Substitutions in an antibody Fv against an FCP1 homology domain protein

Target, an FCP1 homology domain-containing protein from unclassified Elusimicrobiota: MNIAIDIDDTVTAMPEFFKALTETFAKKGHQVHIVTSRAEVGENRKKTIEELSGLGVVFHKLYFLPTQSIAEETCPHQELDWYNKYLHQKVAYCLQNDISVYFDDDPKVIELFKKFAPKIKILQPVK

Starting Fv, numbered sequentially along each chain: VH: EVKLDETGGGLVQPGRPMKLSCVASGFEASKREINWVRQSPEKGLEWVAQIRNPKLKSETYYSDSVKGRFTISRDDSKSSVYLQMNNLRVEDMGIYYCTGFQNLRWYWGQGTSVTVSS VL: DVVMTQTPLSLPVSLGDQASISCRSSQSLVYIFGVDVLRWYLQKPGQSPKVLIYKASNRASGVPDRFSGSGSGTDFTLKISRVEAEDLGVYFCSQLLDVPITFGGGTKLEIK

A model of the two together, with the target as the first chain:
């Protein structure tokens, strides 16, 4: 199975849990994707990899959302406002990569998945 | 009508600073992703810097050729974005454009000329 | 960095001719759902660049249908079916999929 996980306020809110989760999933032959709204410029990719490695998180793919203008140009749902088009890139990535389970803390992201990718299981770390 | 207006260019000696301004009308620059792009005969069009939308924490990004020397910033009260250019080099000369995006329309200002000469 | 290579560098035409401009990228520009993230710009004399085509083949608002974009992956073409005087200037391609954003070297469309 392919799983995807957001970084900020998801992994970073429960780092020991996601360490254990990603180690176990990878050991059992599952694919772990990291999907982040951090910008992919300068050394951000390198620093993000170092941060995840320091937390003990195991992953196979690291995906940074493209810029706002790319999101607005490419979103298949042009009725959405710009911010929802930007966040929809998480939905598009997960559909393209056959993600079965997605973890994200952001209620706005969760609503987009419920609407546009209802077969993907969404898990929200709350409280 | 949406307009972007760059100002602040001119002649500067190598090693000196210069500050460019981008003023938006009909377009809230303080709530948009804004890029600076420069154009020279030798290098053509080059992306210089970006400031992200406030919803994306207004993160700032720079090309490797200007990192550490240039700073992009915004002023919400003036619908303006700035490019502070320190320690200017001859290779920085060119026409500087600010660019924005709204509703599948891409806006470029008319440009401001930066000449770096000893 | 993704290198964008345009040919030809100069394209002399007579008014009414068809014109064809090539753009090649050093890496695939295919994004999610098979969409190519490539733009075409026209810079008329004394003006800033303006977007003509986005997503390789979509015309921007107000762009005449004599402009068409095609291609996918690394090879892209802009065609002008009947060149008019207002079409003269320098054409650029650009990719925005990967950072840094990069541009082609330009193709000058000019009268013979």
């Amino acid at each position: 199975m392919n799983i995807a996980i957001d970084i900020d306020d998801t992994v970073t809110a429960m780092p020991e849990f996601f360490k254990a989760l990603t180690e176990t999933f990878a050991k059992k032959g599952h694919q772990v994707h990291i999907v982040t709204s951090r910008a992919e410029v300068g050394e951000n990719r390198k620093k993000t990899i170092e941060e995840l490695s320091g937390l003990g998180v195991v992953f196979h793919k690291l995906y940074f959302l493209p810029t706002q203008s790319i999101a607005e140009e490419t979103c298949p749902h042009q009725e959405l406002d710009w911010y929802n088009k930007y966040l929809h890139q998480k939905v598009a990535y997960c559909l393209q990569n056959d993600i079965s389970v997605y973890f994200d803390d952001d209620p706005k992201v969760i609503e987009l998945f419920k609407k546009f990718a209802p077969k993907i299981k969404i898990l929200q770390p709350v409280k | 009508e949406v307009k972007l207006d760059e100002t602040g260019g001119g002649l500067v000696q190598p090693g000196r600073p210069m500050k460019l301004s981008c003023v938006a009308s009909g377009f809230e620059a303080s709530k948009r992703e804004i890029n600076w792009v420069r154009q020279s005969p030798e290098k053509g069009l080059e992306w210089v810097a970006q400031i992200r939308n406030p919803k994306l924490k207004s993160e700032t990004y720079y090309s490797d050729s200007v990192k550490g020397r240039f700073t992009i910033s915004r002023d919400d009260s003036k619908s303006s974005v700035y490019l502070q250019m320190n320690n200017l080099r001859v290779e920085d000369m060119g026409i500087y454009y600010c660019t924005g995006f709204q509703n599948l329309r891409w806006y470029w200002g008319q440009g401001t000329s930066v000449t770096v000469s000893s | 960095d993704v290198v964008m290579t345009q040919t030809p560098l100069s394209l002399p035409v007579s008014l009414g001719d068809q014109a064809s401009i090539s753009c090649r990228s050093s890496q695939s520009l295919v994004y999610i759902f098979g969409v190519d993230v490539l733009r075409w710009y026209l810079q008329k004399p004394g003006q800033s660049p303006k977007v003509l085509i986005y997503k390789a083949s979509n015309r921007a608002s107000g762009v005449p249908d004599r402009f068409s974009g095609s291609g996918s992956g690394t090879d892209f073409t802009l065609k002008i079916s009947r060149v008019e005087a207002e079409d003269l200037g320098v054409y650029f391609c650009s990719q925005l999929l990967d950072v840094p954003i990069t541009f082609g070297g330009g193709t000058k469309l000019e009268i013979k």

All structures and binding effects described here were predicted by computation, and none was measured.

Step 1. VH L56M, VH E59I and VL L96F replaced residues that, respectively, lay against target W82 and Y86, grazed A39, and rested on I70. The calculation showed no preference, so the starting design remained the incumbent. Methionine kept both aromatic partners, isoleucine reached target V41, and phenylalanine added S69 and E73. These gains may have been offset by the loss of VH R52's hydrogen bonds.

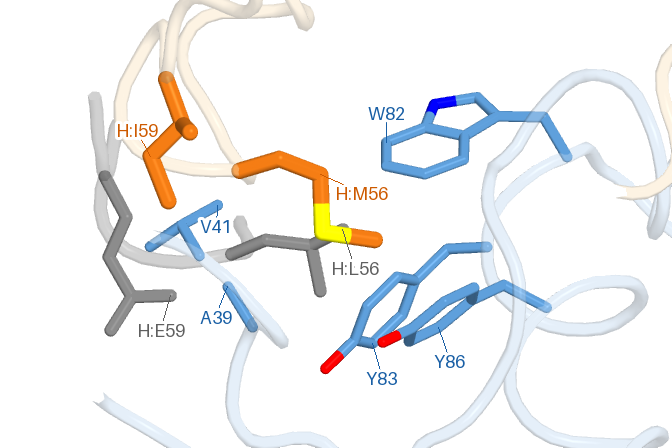
VH L56M and E59I near target A39, V41, W82 and Y86, with old side chains gray, new ones orange and target residues blue. Throughout, dashed lines are the polar contacts of just the one model drawn; the text follows the consensus of the predictions, so the two can differ.

Step 2. VH E33Q and L56I were combined with VL I32V and R39Q. In that order, the old residues hydrogen-bonded to the target Q68 backbone, touched W82 and Y86, covered A92, Y93 and Q96, and formed a salt bridge with E73. The variant underperformed severely in silico. Valine retained only target A92, the salt bridge disappeared, and VH W106 also left E73. Weakening two helical patches at once probably contributed.

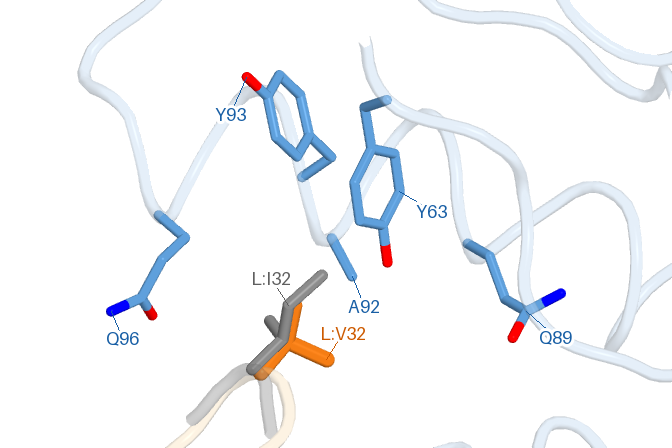
VL I32V beside target A92, Y93 and Q96.

Step 3. VH E33L altered the glutamate bonded to the target Q68 backbone, and VH F101I the ring spanning target S69, E72 and E73. The pair was computed to be unfavorable. Leucine touched target Q68 without the hydrogen bond, and isoleucine reached only E72. Either loss could explain the result.

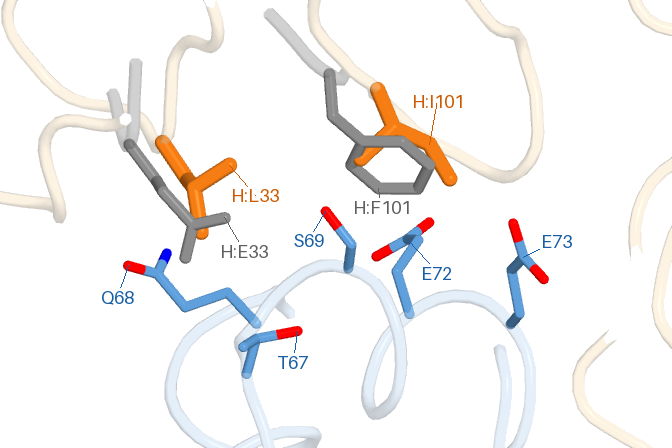
VH F101I and E33L with target Q68, S69, E72 and E73.

Step 4. VH W106E replaced an indole that leaned on and hydrogen-bonded to target E73, while VL V99L lengthened a residue that brushed target E40. Predicted binding was essentially unchanged, and neither was kept. The glutamate found no lasting partner, whereas the leucine met target V41 and VH E33 gained hydrogen bonds, perhaps in compensation.

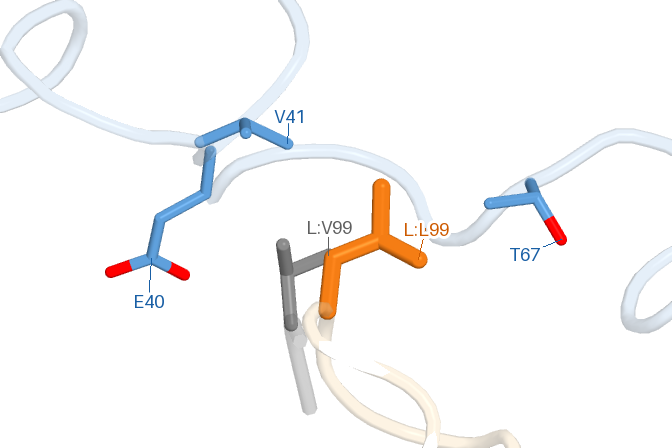
VL V99L near target E40, V41 and T67.

Step 5. VH N53P changed a neighbor of target W82, and VL I32F the residue covering target A92, Y93 and Q96. The pair was favored by the calculation and entered the incumbent. Both kept their partners, with proline adding target Q68 and phenylalanine adding Y63. VH E33 also made further hydrogen bonds to target Q68 and S69. Broader packing plausibly helped, although neither substitution was tested alone.

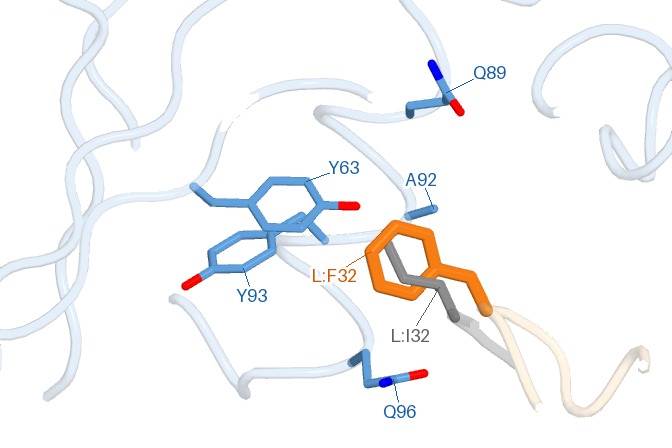
VL I32F among target Y63, A92, Y93 and Q96.

Step 6. VH R52K, VH L104V and VL L97Q came next. The arginine had touched target A39 and hydrogen-bonded to Y86, while the leucines only skimmed Q78 and I70. This combination underperformed in silico. Lysine kept neither arginine contact, and the other replacements gained no firm hold. Losing the reach and bonding geometry of the guanidinium group may have mattered, with little gained in exchange.

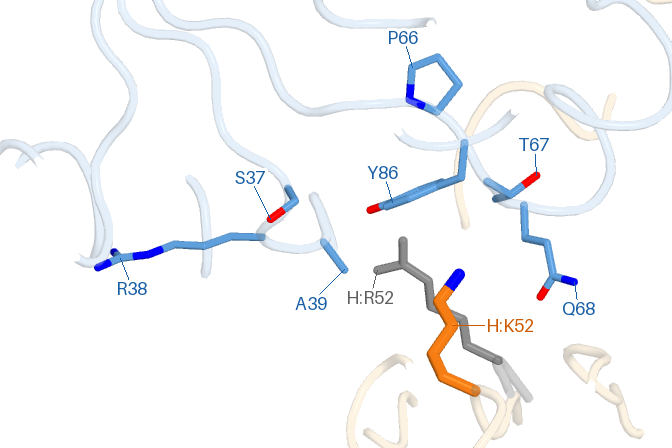
VH R52K near target S37, A39 and Y86.

Step 7. VH F101W enlarged the ring over target S69, E72 and E73, and VL Y54V shortened a framework residue at the fringe of target E73. The calculation disfavored them. Tryptophan had the same partners as phenylalanine, and valine remained peripheral. These contacts did not explain the decline, though hydrogen bonds to target E73 and Y63 were lost elsewhere.

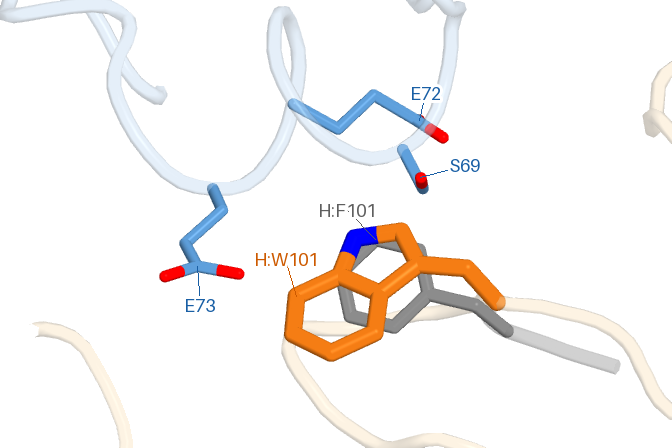
VH F101W against target S69, E72 and E73.

Step 8. VH E33L was paired with VL V37N. The glutamate now made several hydrogen bonds to target Q68 and S69, while the valine lightly touched I70 and T74. The outcome was computed to be unfavorable. Asparagine settled against target I70, and leucine kept packing and a main-chain bond to Q68 but lost S69. A hydrocarbon side chain probably could not replace a carboxylate at the start of this helix, where backbone NH groups typically need acceptors.

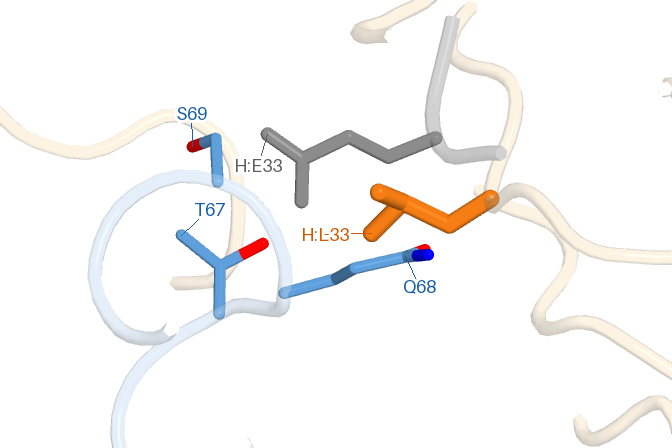
VH E33L beside target T67, Q68 and S69.

Step 9. VH W106K, VL Y31Q and VL F33N exchanged three aromatics for polar residues. Tryptophan had held target E73; tyrosine had covered P66, I70 and T74 and bonded to Y63 and Q89; phenylalanine had met P76, H88 and A92. The incumbent outperformed this variant in silico. None of the replacements made firm contact, suggesting that flexible polar chains could not supply the rings' packing surface.

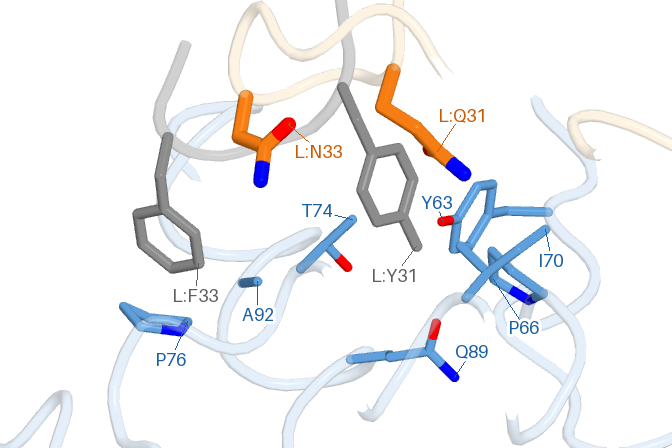
VL Y31Q and F33N with target P66, I70, T74, P76 and A92.

Step 10. VH F101Y accompanied VL L96A, D98Q and V99L. The phenylalanine had spanned target S69, E72 and E73, the leucine had grazed S69 and I70, the aspartate had no steady partner, and the valine had brushed T67. The set was computed to be favorable and was carried forward. Tyrosine preserved the ring's contacts, alanine fitted against target I70, and the new leucine bridged V41 and T67. A closer fit may have helped, as may removing a negative charge that initially lay near target E40.

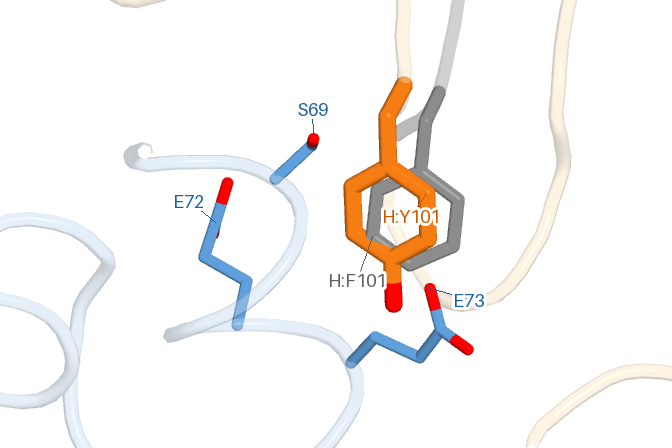
VH F101Y against target S69, E72 and E73.

Step 11. VH K31V, Q50N and W106Y were joined by VL Y54R. The lysine had contacted target Q68 and W82, the glutamine had skimmed T67, and both aromatics had rested on E73. The calculation was indifferent, and the incumbent stood. Valine kept both partners, while asparagine had none. Target E73 gained a hydrogen bond from VH Y106 and a salt bridge from VL R54 but lost its bridge to VL R39, apparently an even trade.

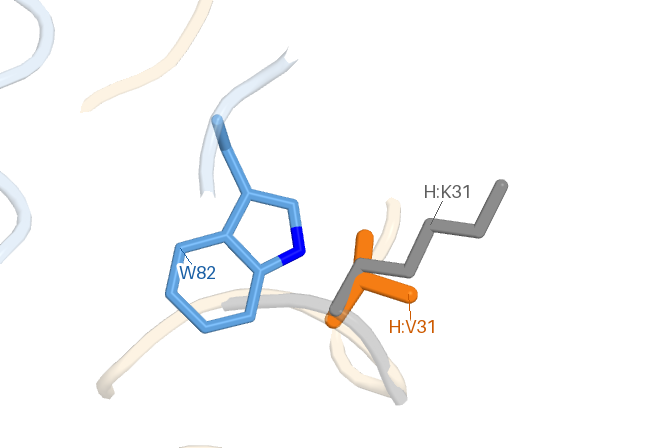
VH K31V beside target W82.

Step 12. VH R32N and Y101F were made with VL Y54S and K55N. The arginine had lain loosely near target Q68, E72 and W82; the other three had all touched E73, with the lysine also reaching T74. The variant was disfavored by the calculation. Phenylalanine retained its predecessor's contacts and both asparagines formed hydrogen bonds, but the shorter VL residues gave up their packing. The new bonds seemingly did not repay that loss.

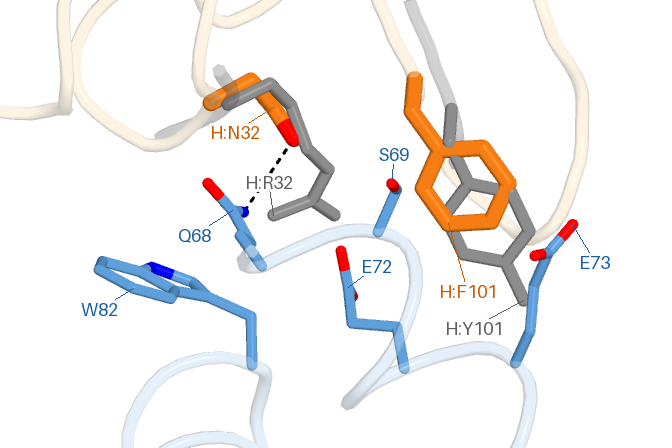
VH Y101F and R32N near target Q68, S69, E72 and E73.

Step 13. VH R32F, VL F33Y and VL A96V replaced, respectively, the loosely placed arginine, a ring on target A92, L95 and Q96, and a methyl group on target I70. Together they underperformed in silico. Tyrosine shifted toward target T74, C75 and P76 and hydrogen-bonded to H88, while the other two gained no partners. VH E33 lost bonds to target T67, Q68 and S69, a possible source of the penalty.

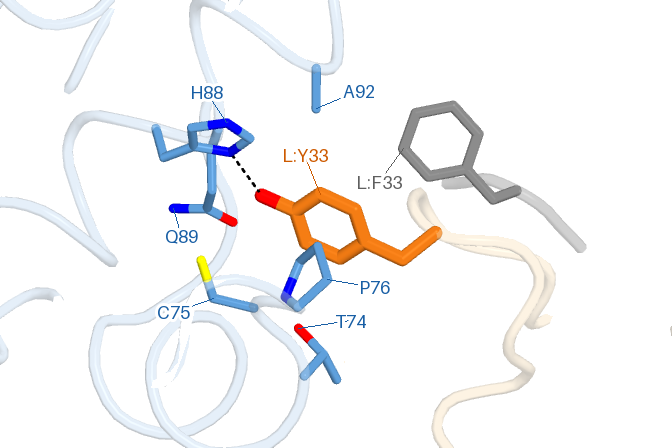
VL F33Y near target T74, P76 and H88, with the old binder overlaid on the new pose.

Step 14. VH K55G, VL F33Y and VL L97M altered a lysine on target W82 and Y83, the ring on A92, L95 and Q96, and a leucine on P66. This variant outperformed the incumbent in silico and replaced it. Glycine gave up most of the lysine's contact, while methionine kept target P66 and added a backbone-to-backbone bond with T67. Tyrosine made the same contacts as in step 13, so the opposite outcomes probably arose from its companions, which here left VH E33 bonded to target Q68 and S69 as before.

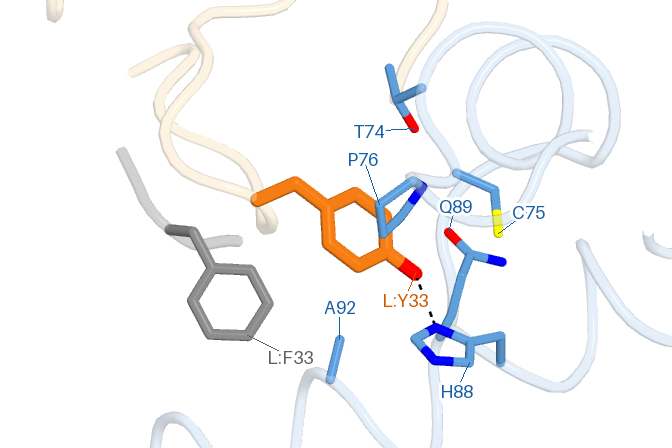
VL F33Y beside target C75, P76, H88 and A92, with the old binder overlaid on the new pose.

Step 15. VH E33Q and G55F were combined with VL Y33S and L99F. The glutamate had bonded to target Q68 and S69, the glycine had skirted W82 and Y83, the tyrosine had stretched from T74 to H88 and A92, and the leucine had bridged V41 and T67. The calculation strongly disfavored the set. Both phenylalanines packed against the target, but serine abandoned the tyrosine's patch and glutamine lost the bond to the target S69 backbone. Those losses likely dominated.

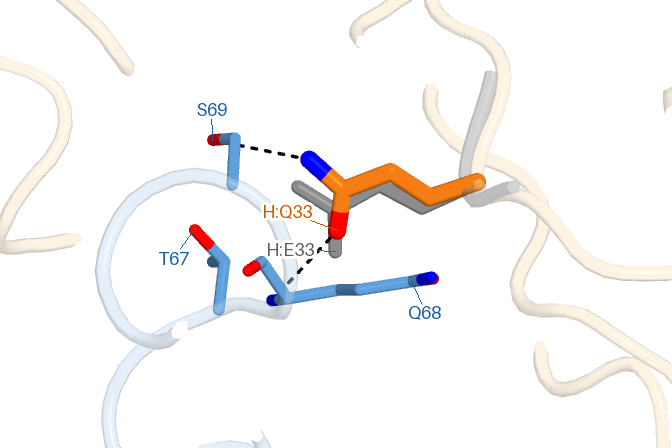
VH E33Q beside target T67, Q68 and S69.

Step 16. VH P53Y replaced the proline against target Q68 and W82, and VL V37A trimmed a neighbor of target I70. The pair was computed to be unfavorable. Alanine kept its contact, but tyrosine traded target Q68 for Y83, while VH E33 lost a bond to target S69 and VH L56 left target W82. The larger ring may have displaced its neighbors.

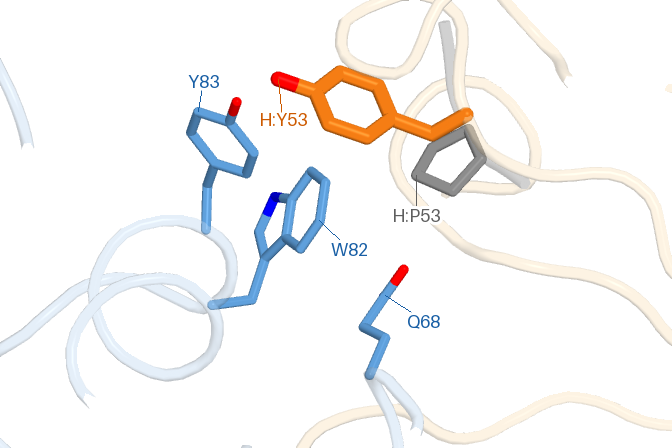
VH P53Y among target Q68, W82 and Y83.

Step 17. VH R32Y, VH E33D and VL A96L changed an arginine now salt-bridged to target E72, the glutamate at Q68 and S69, and an alanine that touched I70 and bonded through its backbone to T67. The variant underperformed by a wide margin in silico. Tyrosine added packing but forfeited the salt bridge, aspartate kept only the bonds to the target backbone, and leucine lost the T67 bond. The combined erosion of polar contacts was the likely cause.

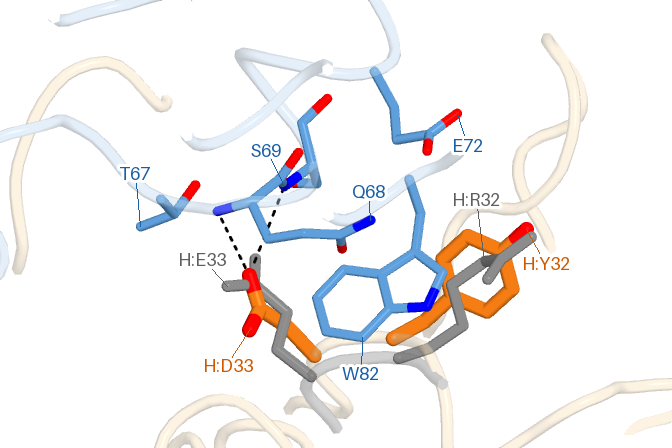
VH E33D and R32Y near target Q68, S69, E72 and W82.

The best design was the incumbent from step 14, which the calculation strongly favored over the start and whose interface was predicted with confidence. It carried VH N53P, K55G and F101Y, with VL I32F, F33Y, L96A, L97M, D98Q and V99L.

Final Fv: VH: EVKLDETGGGLVQPGRPMKLSCVASGFEASKREINWVRQSPEKGLEWVAQIRPPGLKSETYYSDSVKGRFTISRDDSKSSVYLQMNNLRVEDMGIYYCTGYQNLRWYWGQGTSVTVSS VL: DVVMTQTPLSLPVSLGDQASISCRSSQSLVYFYGVDVLRWYLQKPGQSPKVLIYKASNRASGVPDRFSGSGSGTDFTLKISRVEAEDLGVYFCSQAMQLPITFGGGTKLEIK

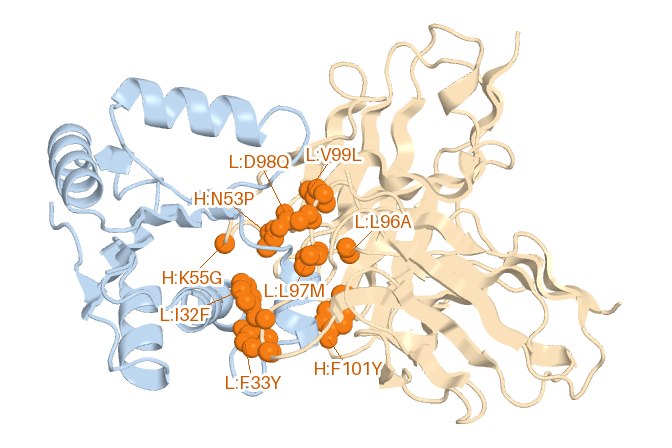
The final complex, with the target pale blue, the binder pale orange and the side chains that differ from the start as orange spheres.

The predictions favored a polar anchor flanked by aromatic packing. Glutamate at VH 33 engaged the start of the helix at target Q68 and S69, and every variant with glutamine, leucine or aspartate there fared worse, though always alongside other substitutions. Further along that helix, target E72 and E73 were matched by phenylalanine or tyrosine at VH 101 and by positive charge from VH R32 and VL R39.

In CDR-L1, the calculation preferred three consecutive rings: VL Y31 over target P66, I70 and T74, VL F32 between target Y63 and the helix bearing A92, and an aromatic at VL 33. Target W82 and Y86 suited compact proline at VH 53, an aliphatic residue at VH 56 and hydrogen-bonding arginine at VH 52. VL A96, M97 and L99 completed the fit around target V41, P66, T67 and I70.

The changes to avoid, by these predictions, were small or flexible polar replacements for the CDR-L1 rings, bulk at VH 53, isoleucine or tryptophan at VH 101, and uncompensated loss of the salt bridges. VH 55 and 106 appeared more tolerant. Because substitutions were always made in groups, each positional preference remained an inference.